# Mutating a minibinder against a CheW-like protein

The target is a CheW-like domain-containing protein from Silvanigrellaceae.

Target sequence: MEFNEDENKYLIFKILNEEYACNLLQIKEVIKPINIKPVPFMVPYFKGIINLRGKIISIIDFRIKISPKFIDKESNGTILIVENYNLSIGVIVDDLVSVQTINNEEIQKNNEMKYSIDIKFIIGNYILKEKPITIIDLLSSISDEELKLINENTNFAINS

Starting binder: SIEVDSDDDGDEFEVHVSGGDDDPYITALIEVPPDLMPNVRFAVTLDGDDYDAEPEELGDTLVQLRFPNSAKTATIRLLNQ

A model of the two together, with the target as the first chain:
Amino acid sequence: MEFNEDENKYLIFKILNEEYACNLLQIKEVIKPINIKPVPFMVPYFKGIINLRGKIISIIDFRIKISPKFIDKESNGTILIVENYNLSIGVIVDDLVSVQTINNEEIQKNNEMKYSIDIKFIIGNYILKEKPITIIDLLSSISDEELKLINENTNFAINS
Amino acid sequence: SIEVDSDDDGDEFEVHVSGGDDDPYITALIEVPPDLMPNVRFAVTLDGDDYDAEPEELGDTLVQLRFPNSAKTATIRLLNQ
């Protein structure tokens, strides 16, 4: 088995009873949402920071980001550590489902689908056994302005 | 770069590996049949040396292993239940 054979592999996960997918190449690892240090006076979806083997990672609760009235019962969900060459963040989702091979031609890229959320980071849709799966770019869901604010407050929390 | 070999006896799991050349750890996300969980076990070797990787079960069909990115070849073998 070789690295990067996963370019058409997608992790299927749940947020608020809907299924989403992201490309496995974005996913570094999966962890439990424990030991999150809260950061005061932040937007509600910023849950805080963790220390992952010496690296400080900001944790975003995507359930709250998508539905601001969502109330998390403590310590549930799963954190996806999401990376590209510039950025590493943790994203809380409700649950993992499976890994699925989705070829590019299987992705429906029209804007006729009705989404539960108005998200610019939607790549397209995939139908698995008559169930819709929304394919998203998790890193694109966080704006540069949001990242800057999160990084500034993360530095404050580390130094306080 | 590390090569990751899985058990080639035709087998009950698929392995999806994450980690580039500069990452200190390799993460393997593994699909197994649900009837092998809970308490699925794996044998991992790094350049032929046994490494004790603790499996993290992530639901009904997914398991995660993590091991150092220190070898040229890692092998992952599903242990019999």

All structures and outcomes here come from computation, not from experiment.

## Leu62 to Tyr

Binder Leu62 rests against target Leu96 and Ser98. Does Tyr here loosen the predicted hold? Yes, drastically. No reliable bound arrangement emerges, perhaps because a large ring tipped with a hydroxyl fits this partly greasy patch poorly.

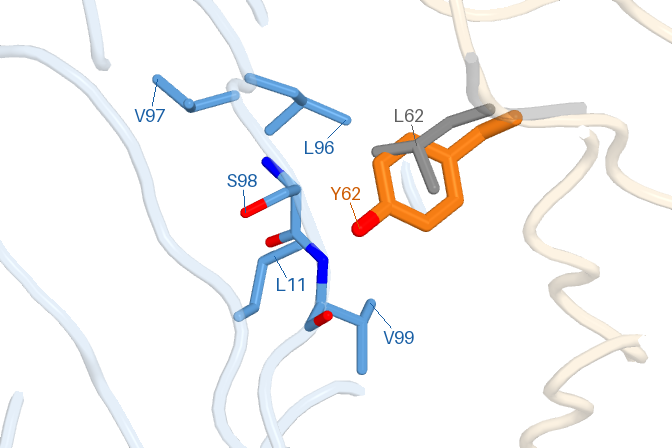
Leu62 to Tyr near target Leu96 and Ser98, with the old side chain gray, the new one orange and target residues blue. Dashes in these pictures mark polar contacts in a single prediction; the description keeps to bonds found in a majority of the models.

## Glu14 to Phe

Binder Glu14 only grazes target Lys9. Is Phe enhancing, neutral or detrimental for predicted affinity? Enhancing, and this mutant becomes the best design so far. The ring lies against target Lys9, Leu24 and Val99, probably burying nonpolar surface that Glu left uncovered. Binder Asp23 also gains a salt bridge to target Arg53.

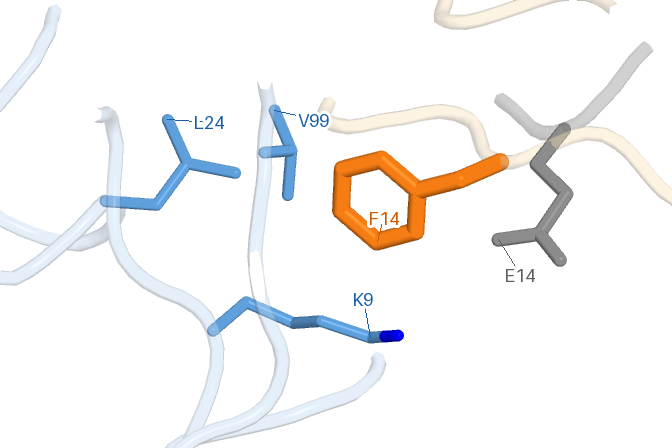
Glu14 to Phe beside target Lys9, Leu24 and Val99.

## Asp23 to Tyr, Leu58 to Met, Leu62 to Ile

Binder Asp23 pairs with target Lys28 and Arg53, Leu58 touches target Val30 and Leu96, and Leu62 touches target Leu96 and Ser98. How does this mutant compare with the best design so far? It is predicted to bind more weakly. Tyr23 hydrogen-bonds to target Glu29 and Arg53 but cannot form salt bridges, Met58 loses target Leu96, and Ile62 keeps its partners. Either loss could be responsible.

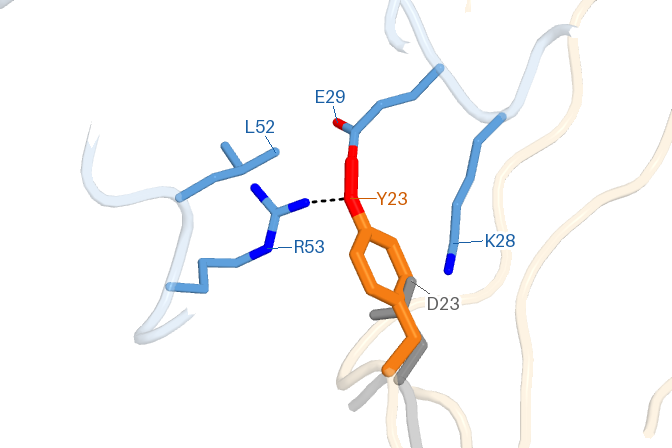
Asp23 to Tyr among target Lys28, Glu29 and Arg53.

## Ser18 to Gln, Tyr25 to Met, Leu62 to Phe

Binder Ser18 hydrogen-bonds to the backbone of target Lys28, Tyr25 leans on target Arg53, and Leu62 meets target Leu96 and Ser98. What verdict do these mutations earn? Neutral: predicted binding is flat, and they are not kept. Gln18 bonds instead to the backbone of target Leu25 and Ile27, Met25 retains target Arg53, and Phe62 adds target Leu11 and Val99. A ring can fit at 62, at least in this company, which casts suspicion on the earlier Tyr's hydroxyl.

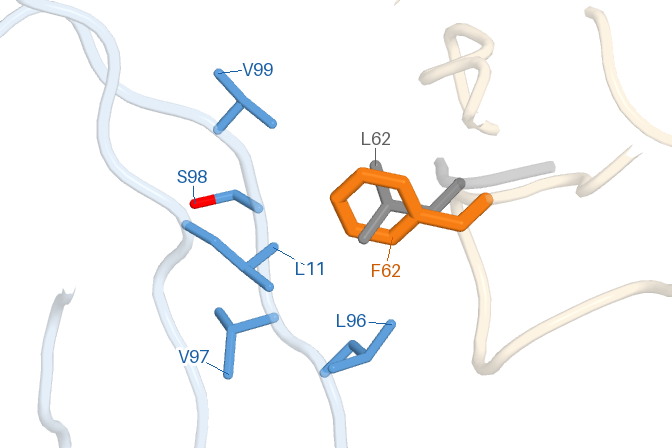
Leu62 to Phe beside target Leu11, Leu96, Ser98 and Val99.

## Leu29 to Trp

Binder Leu29 just brushes target Leu24. Would Trp make the binder stick better in the model? No, predicted binding worsens. Trp reaches target Leu11, Leu24, Ile27, Glu29 and Val30, but binder His16 and Glu31 lose hydrogen bonds to the target's backbone. The bulky ring may wedge its neighbours away.

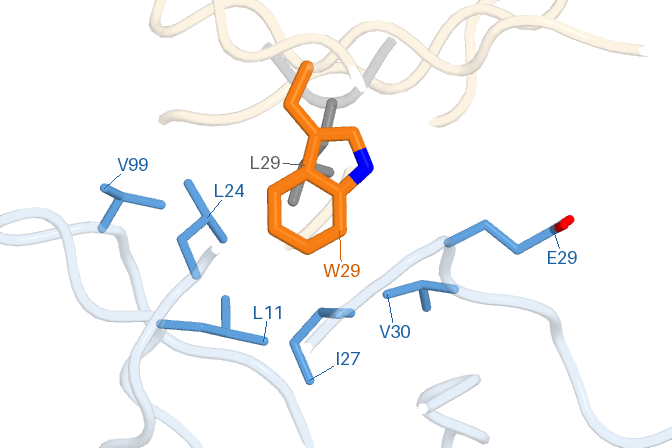
Leu29 to Trp among target Leu11, Leu24, Ile27, Glu29 and Val30.

## Ile2 to Leu, Tyr25 to Arg, Glu56 to Arg

Binder Ile2 and Glu56 skim target Phe3 and Val30 respectively, while Tyr25 lies against target Arg53. Should we expect weaker or stronger binding? Much weaker, the model suggests, and it finds no convincing complex. Arg25 could be repelled by target Arg53, though the three mutations cannot be separated.

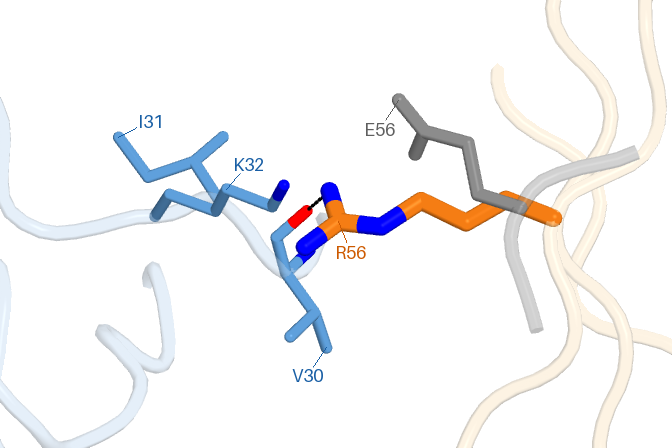
Glu56 to Arg near target Val30, Ile31 and Lys32.

## Asp23 to Phe, Leu58 to Arg, Gln64 to Leu

Binder Asp23 bridges target Lys28 and Arg53, Leu58 covers target Val30 and Leu96, and Gln64 hydrogen-bonds to the backbone of target Val30. Do these mutations reduce the predicted hold? Yes, greatly, and the binder shifts. Phe23 meets target Lys28, Leu52 and Ile81 without salt bridges, Arg58 makes only glancing contacts, and Leu64 touches target Val30 without the hydrogen bond. Each gives up a plausible anchor.

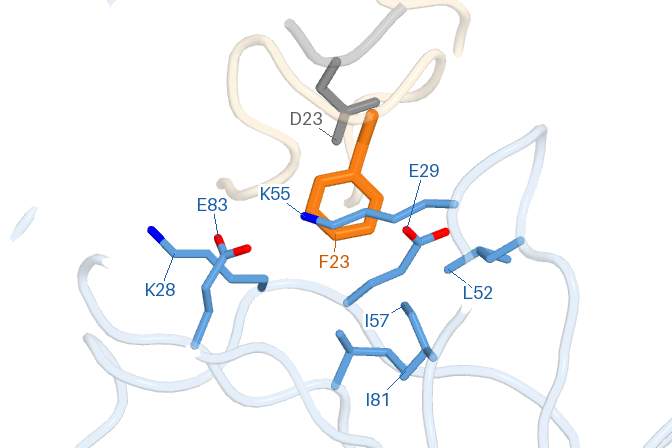
Asp23 to Phe near target Lys28, Leu52 and Ile81.

## Val4 to Ile, Tyr25 to Leu, Val40 to Ala

Binder Val4 and Val40 have no lasting target contact, and Tyr25 rests on target Arg53. How should we classify the effect on predicted affinity? Strongly enhancing, and all three mutations pass into the best design so far.

Leu25 still touches target Arg53, while Ile4 and Ala40 stay off the interface. The binder settles differently: its His16 moves its backbone hydrogen bond from target Leu24 to Leu25, its Leu29 gains target Ile27, and its Phe14 leaves target Val99. This reseating may explain the gain, but no single mutation can take the credit.

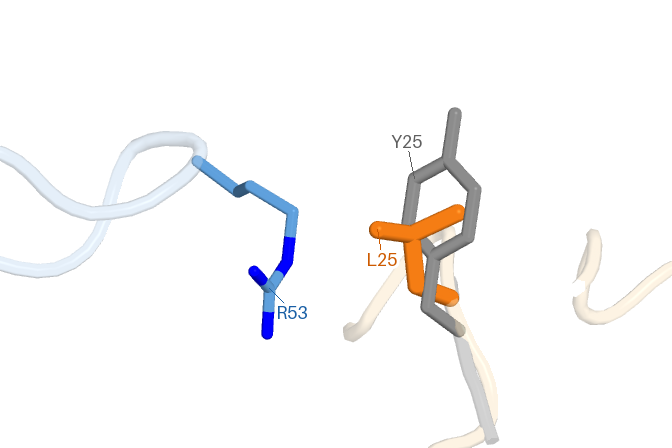
Tyr25 to Leu beside target Arg53.

## Ile4 to Leu, Leu29 to Val, Leu58 to Asp

Binder Ile4 is off the interface, Leu29 touches target Ile27, and Leu58 covers target Val30 and Leu96. How does this mutant bind beside the best design so far? Far more weakly, by prediction, with no dependable docking. A charge at 58 against nonpolar side chains is a likely culprit, although the other mutations may contribute.

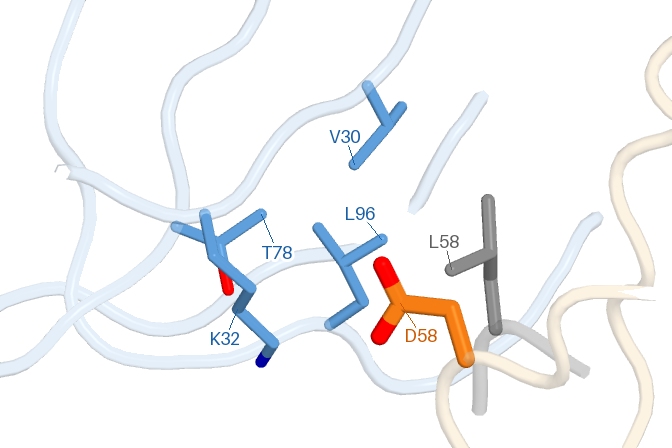
Leu58 to Asp near target Val30 and Leu96.

## Ser70 to Thr

Binder Ser70 sits in a loop with no steady target partner. What is the verdict on Thr? Neutral: computed binding is about level, so Ser stays. Thr also makes no contact, so its extra methyl probably has nothing to act on.

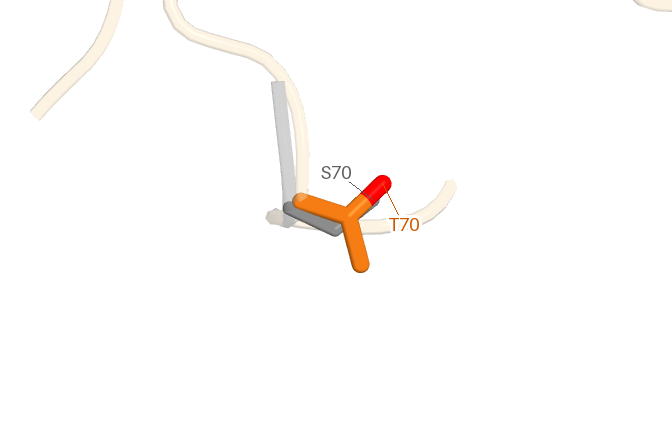
Ser70 to Thr, with no target residue close enough to draw.

## Ser6 to Ala

Binder Ser6, in the first strand, makes no persistent target contact. Does Ala improve predicted binding? No, it makes it worse. Ala gains no partner, while binder His16 loses its backbone hydrogen bond to target Leu25 and binder Leu62 loses target Leu24. The effect seems indirect, and the contacts do not reveal how it arises.

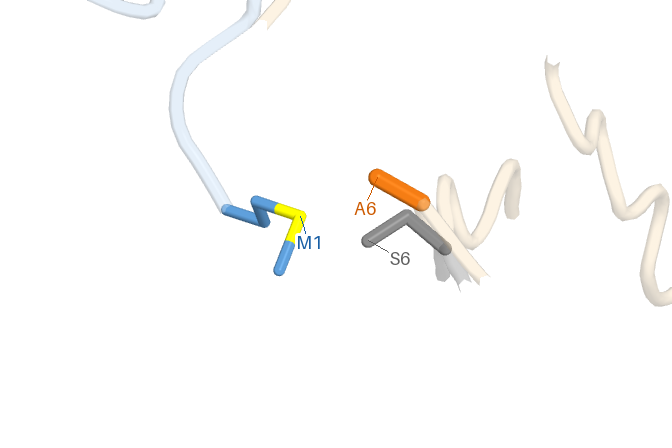
Ser6 to Ala near target Met1.

## Asp60 to Lys

Binder Asp60 shares a backbone-to-backbone hydrogen bond with target Val97. Would the Lys mutant be expected to bind more weakly or more strongly? More weakly, most likely. That bond disappears, as does the salt bridge from binder Glu31 to target Lys9, and binder His16 slips back to target Leu24. Lys has the same backbone atoms, so it presumably acts by disturbing the loop's placement.

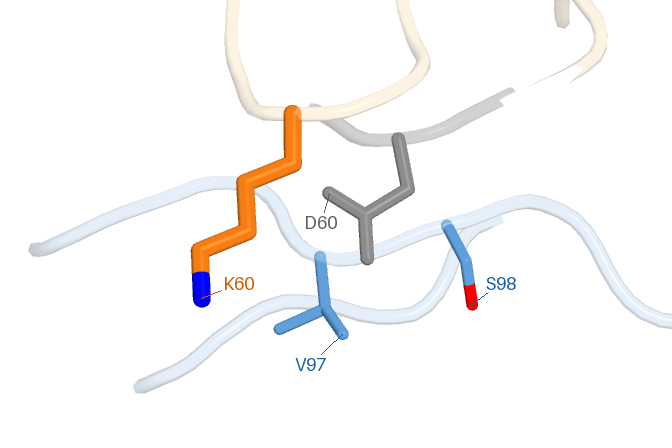
Asp60 to Lys beside target Val97 and Ser98.

## Asp9 to Glu

Binder Asp9 is a loop residue without a stable target contact. Does Glu reduce the modelled hold? No, it is essentially unaffected, and Asp is retained. Glu keeps the charge and likewise finds no partner, which probably explains the indifference.

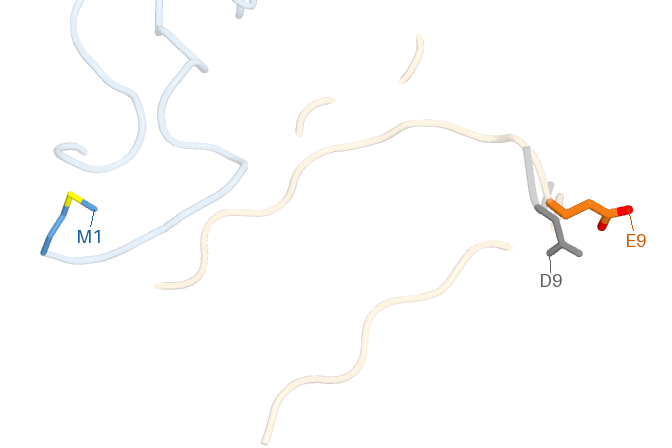
Asp9 to Glu near target Met1.

## Asp11 to Phe

Binder Asp11 lightly brushes target Glu2. Is Phe enhancing, neutral or detrimental in the prediction? Detrimental. The ring finds no steady partner. An exposed greasy group may suit this loop poorly, but the contacts offer no clear explanation.

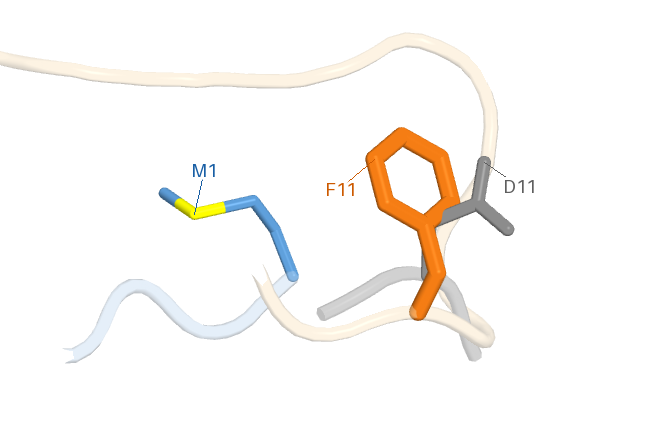
Asp11 to Phe near target Met1.

## Ser6 to Met, Asp23 to Thr, Pro24 to Arg

Binder Ser6 has no firm partner, Asp23 pairs with target Lys28 and Arg53, and Pro24 rests on target Arg53. How does this mutant compare with the best design so far? Its predicted binding is far weaker. Thr23 scarcely reaches target Arg53, and Met6 and Arg24 hold nothing. Removing a negative charge and adding a positive one probably suits this basic patch badly.

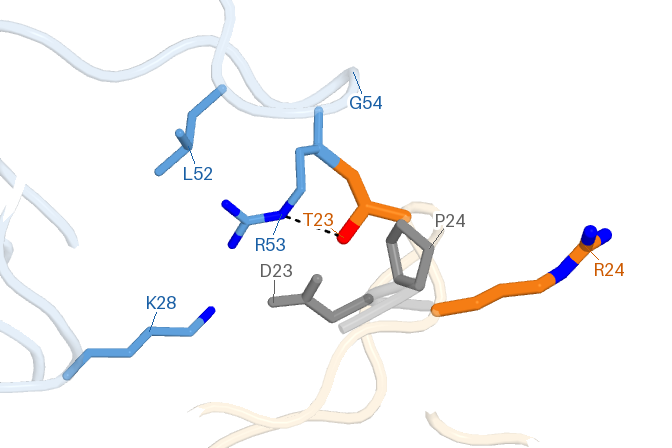
Asp23 to Thr and Pro24 to Arg near target Lys28 and Arg53.

## Asp23 to Gly

What verdict goes to Gly alone in place of binder Asp23, the partner of target Lys28 and Arg53? Very unfavourable: predicted binding drops steeply. Both salt bridges vanish, and a regained bond from binder Ser18 to the backbone of target Lys28 does not compensate. Gly may also loosen the loop, but every mutant lacking Asp23 fares poorly, which points to the charge.

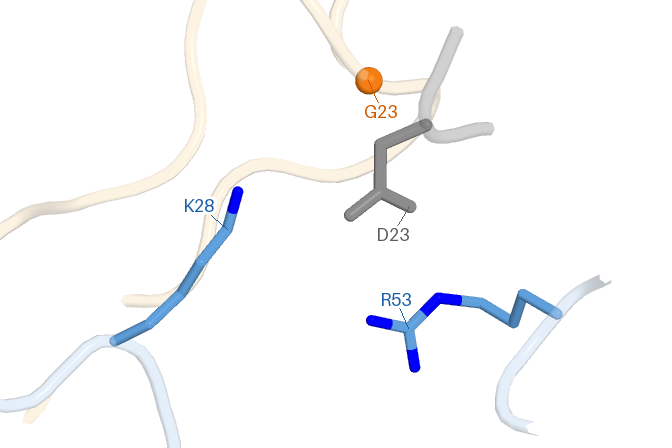
Asp23 to Gly beside target Lys28 and Arg53.

## Phe13 to Asn, Phe14 to Asn, Ser18 to Tyr

Binder Phe13 touches target Met1, Phe14 spreads over target Asp6, Lys9, Leu24 and Leu25, and Ser18 meets target Lys28. Do these mutations make the modelled binder stick better? No, predicted binding declines. Asn13 only skims target Asp6, Asn14 keeps just target Lys9, adding a hydrogen bond, and Tyr18 stays on target Lys28. Binder His16 also loses its bonds to the target's backbone. Lost aromatic packing is a plausible cause, though it is not isolated here.

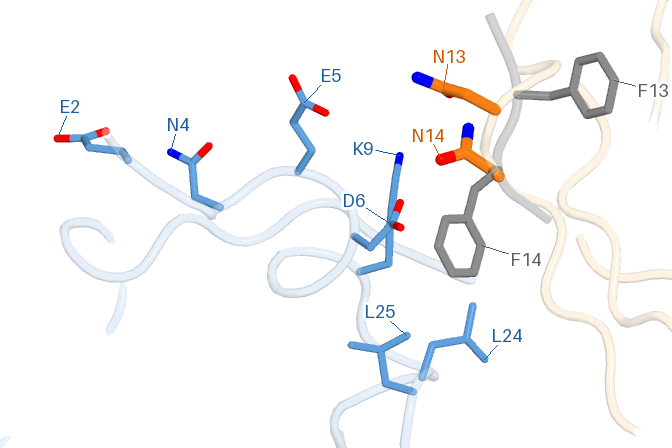
Phe13 to Asn and Phe14 to Asn near target Asp6, Lys9, Leu24 and Leu25.

## What the target wants

The best design overall carries Val4 to Ile, Glu14 to Phe, Tyr25 to Leu and Val40 to Ala. It has a confidently modelled interface and is predicted to bind far better than the start.

Final binder: SIEIDSDDDGDEFFVHVSGGDDDPLITALIEVPPDLMPNARFAVTLDGDDYDAEPEELGDTLVQLRFPNSAKTATIRLLNQ

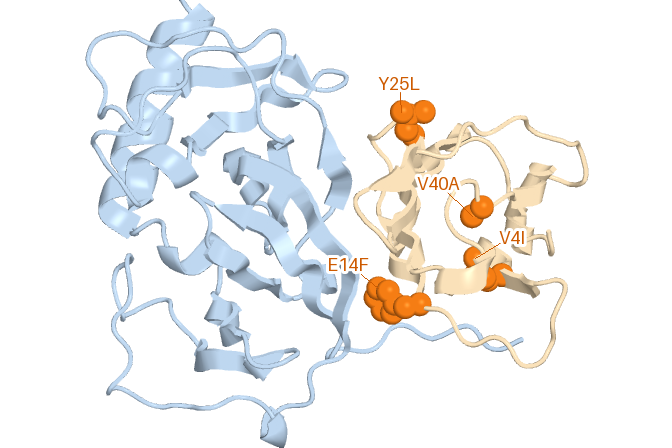
The final complex, with the target pale blue, the binder pale orange and the mutated side chains as orange spheres.

The predictions favor Asp at binder position 23, between target Lys28 and Arg53, and an aromatic ring at 14, over target Lys9, Leu24 and Leu25. They also favor Leu at binder positions 25, 29, 58 and 62, facing target Arg53, Ile27, Val30 with Leu96, and Leu24 with Val99, respectively. The evidence at 25 and 58 comes only from combined mutations.

Around that packing, the favored design hydrogen-bonds to the target's backbone through binder His16, Asp60, Thr61, Gln64 and Arg66. Binder Glu31 and Arg66 add salt bridges to target Lys9 and Glu29.

The predictions argue against removing Asp23 and against Trp29, Tyr62 or Lys60 in the binder. Less directly, they discourage a charge at 58 or new positive charges near target Arg53. They also favor keeping binder Ser6 and Asp11, even though these touch the target little or not at all.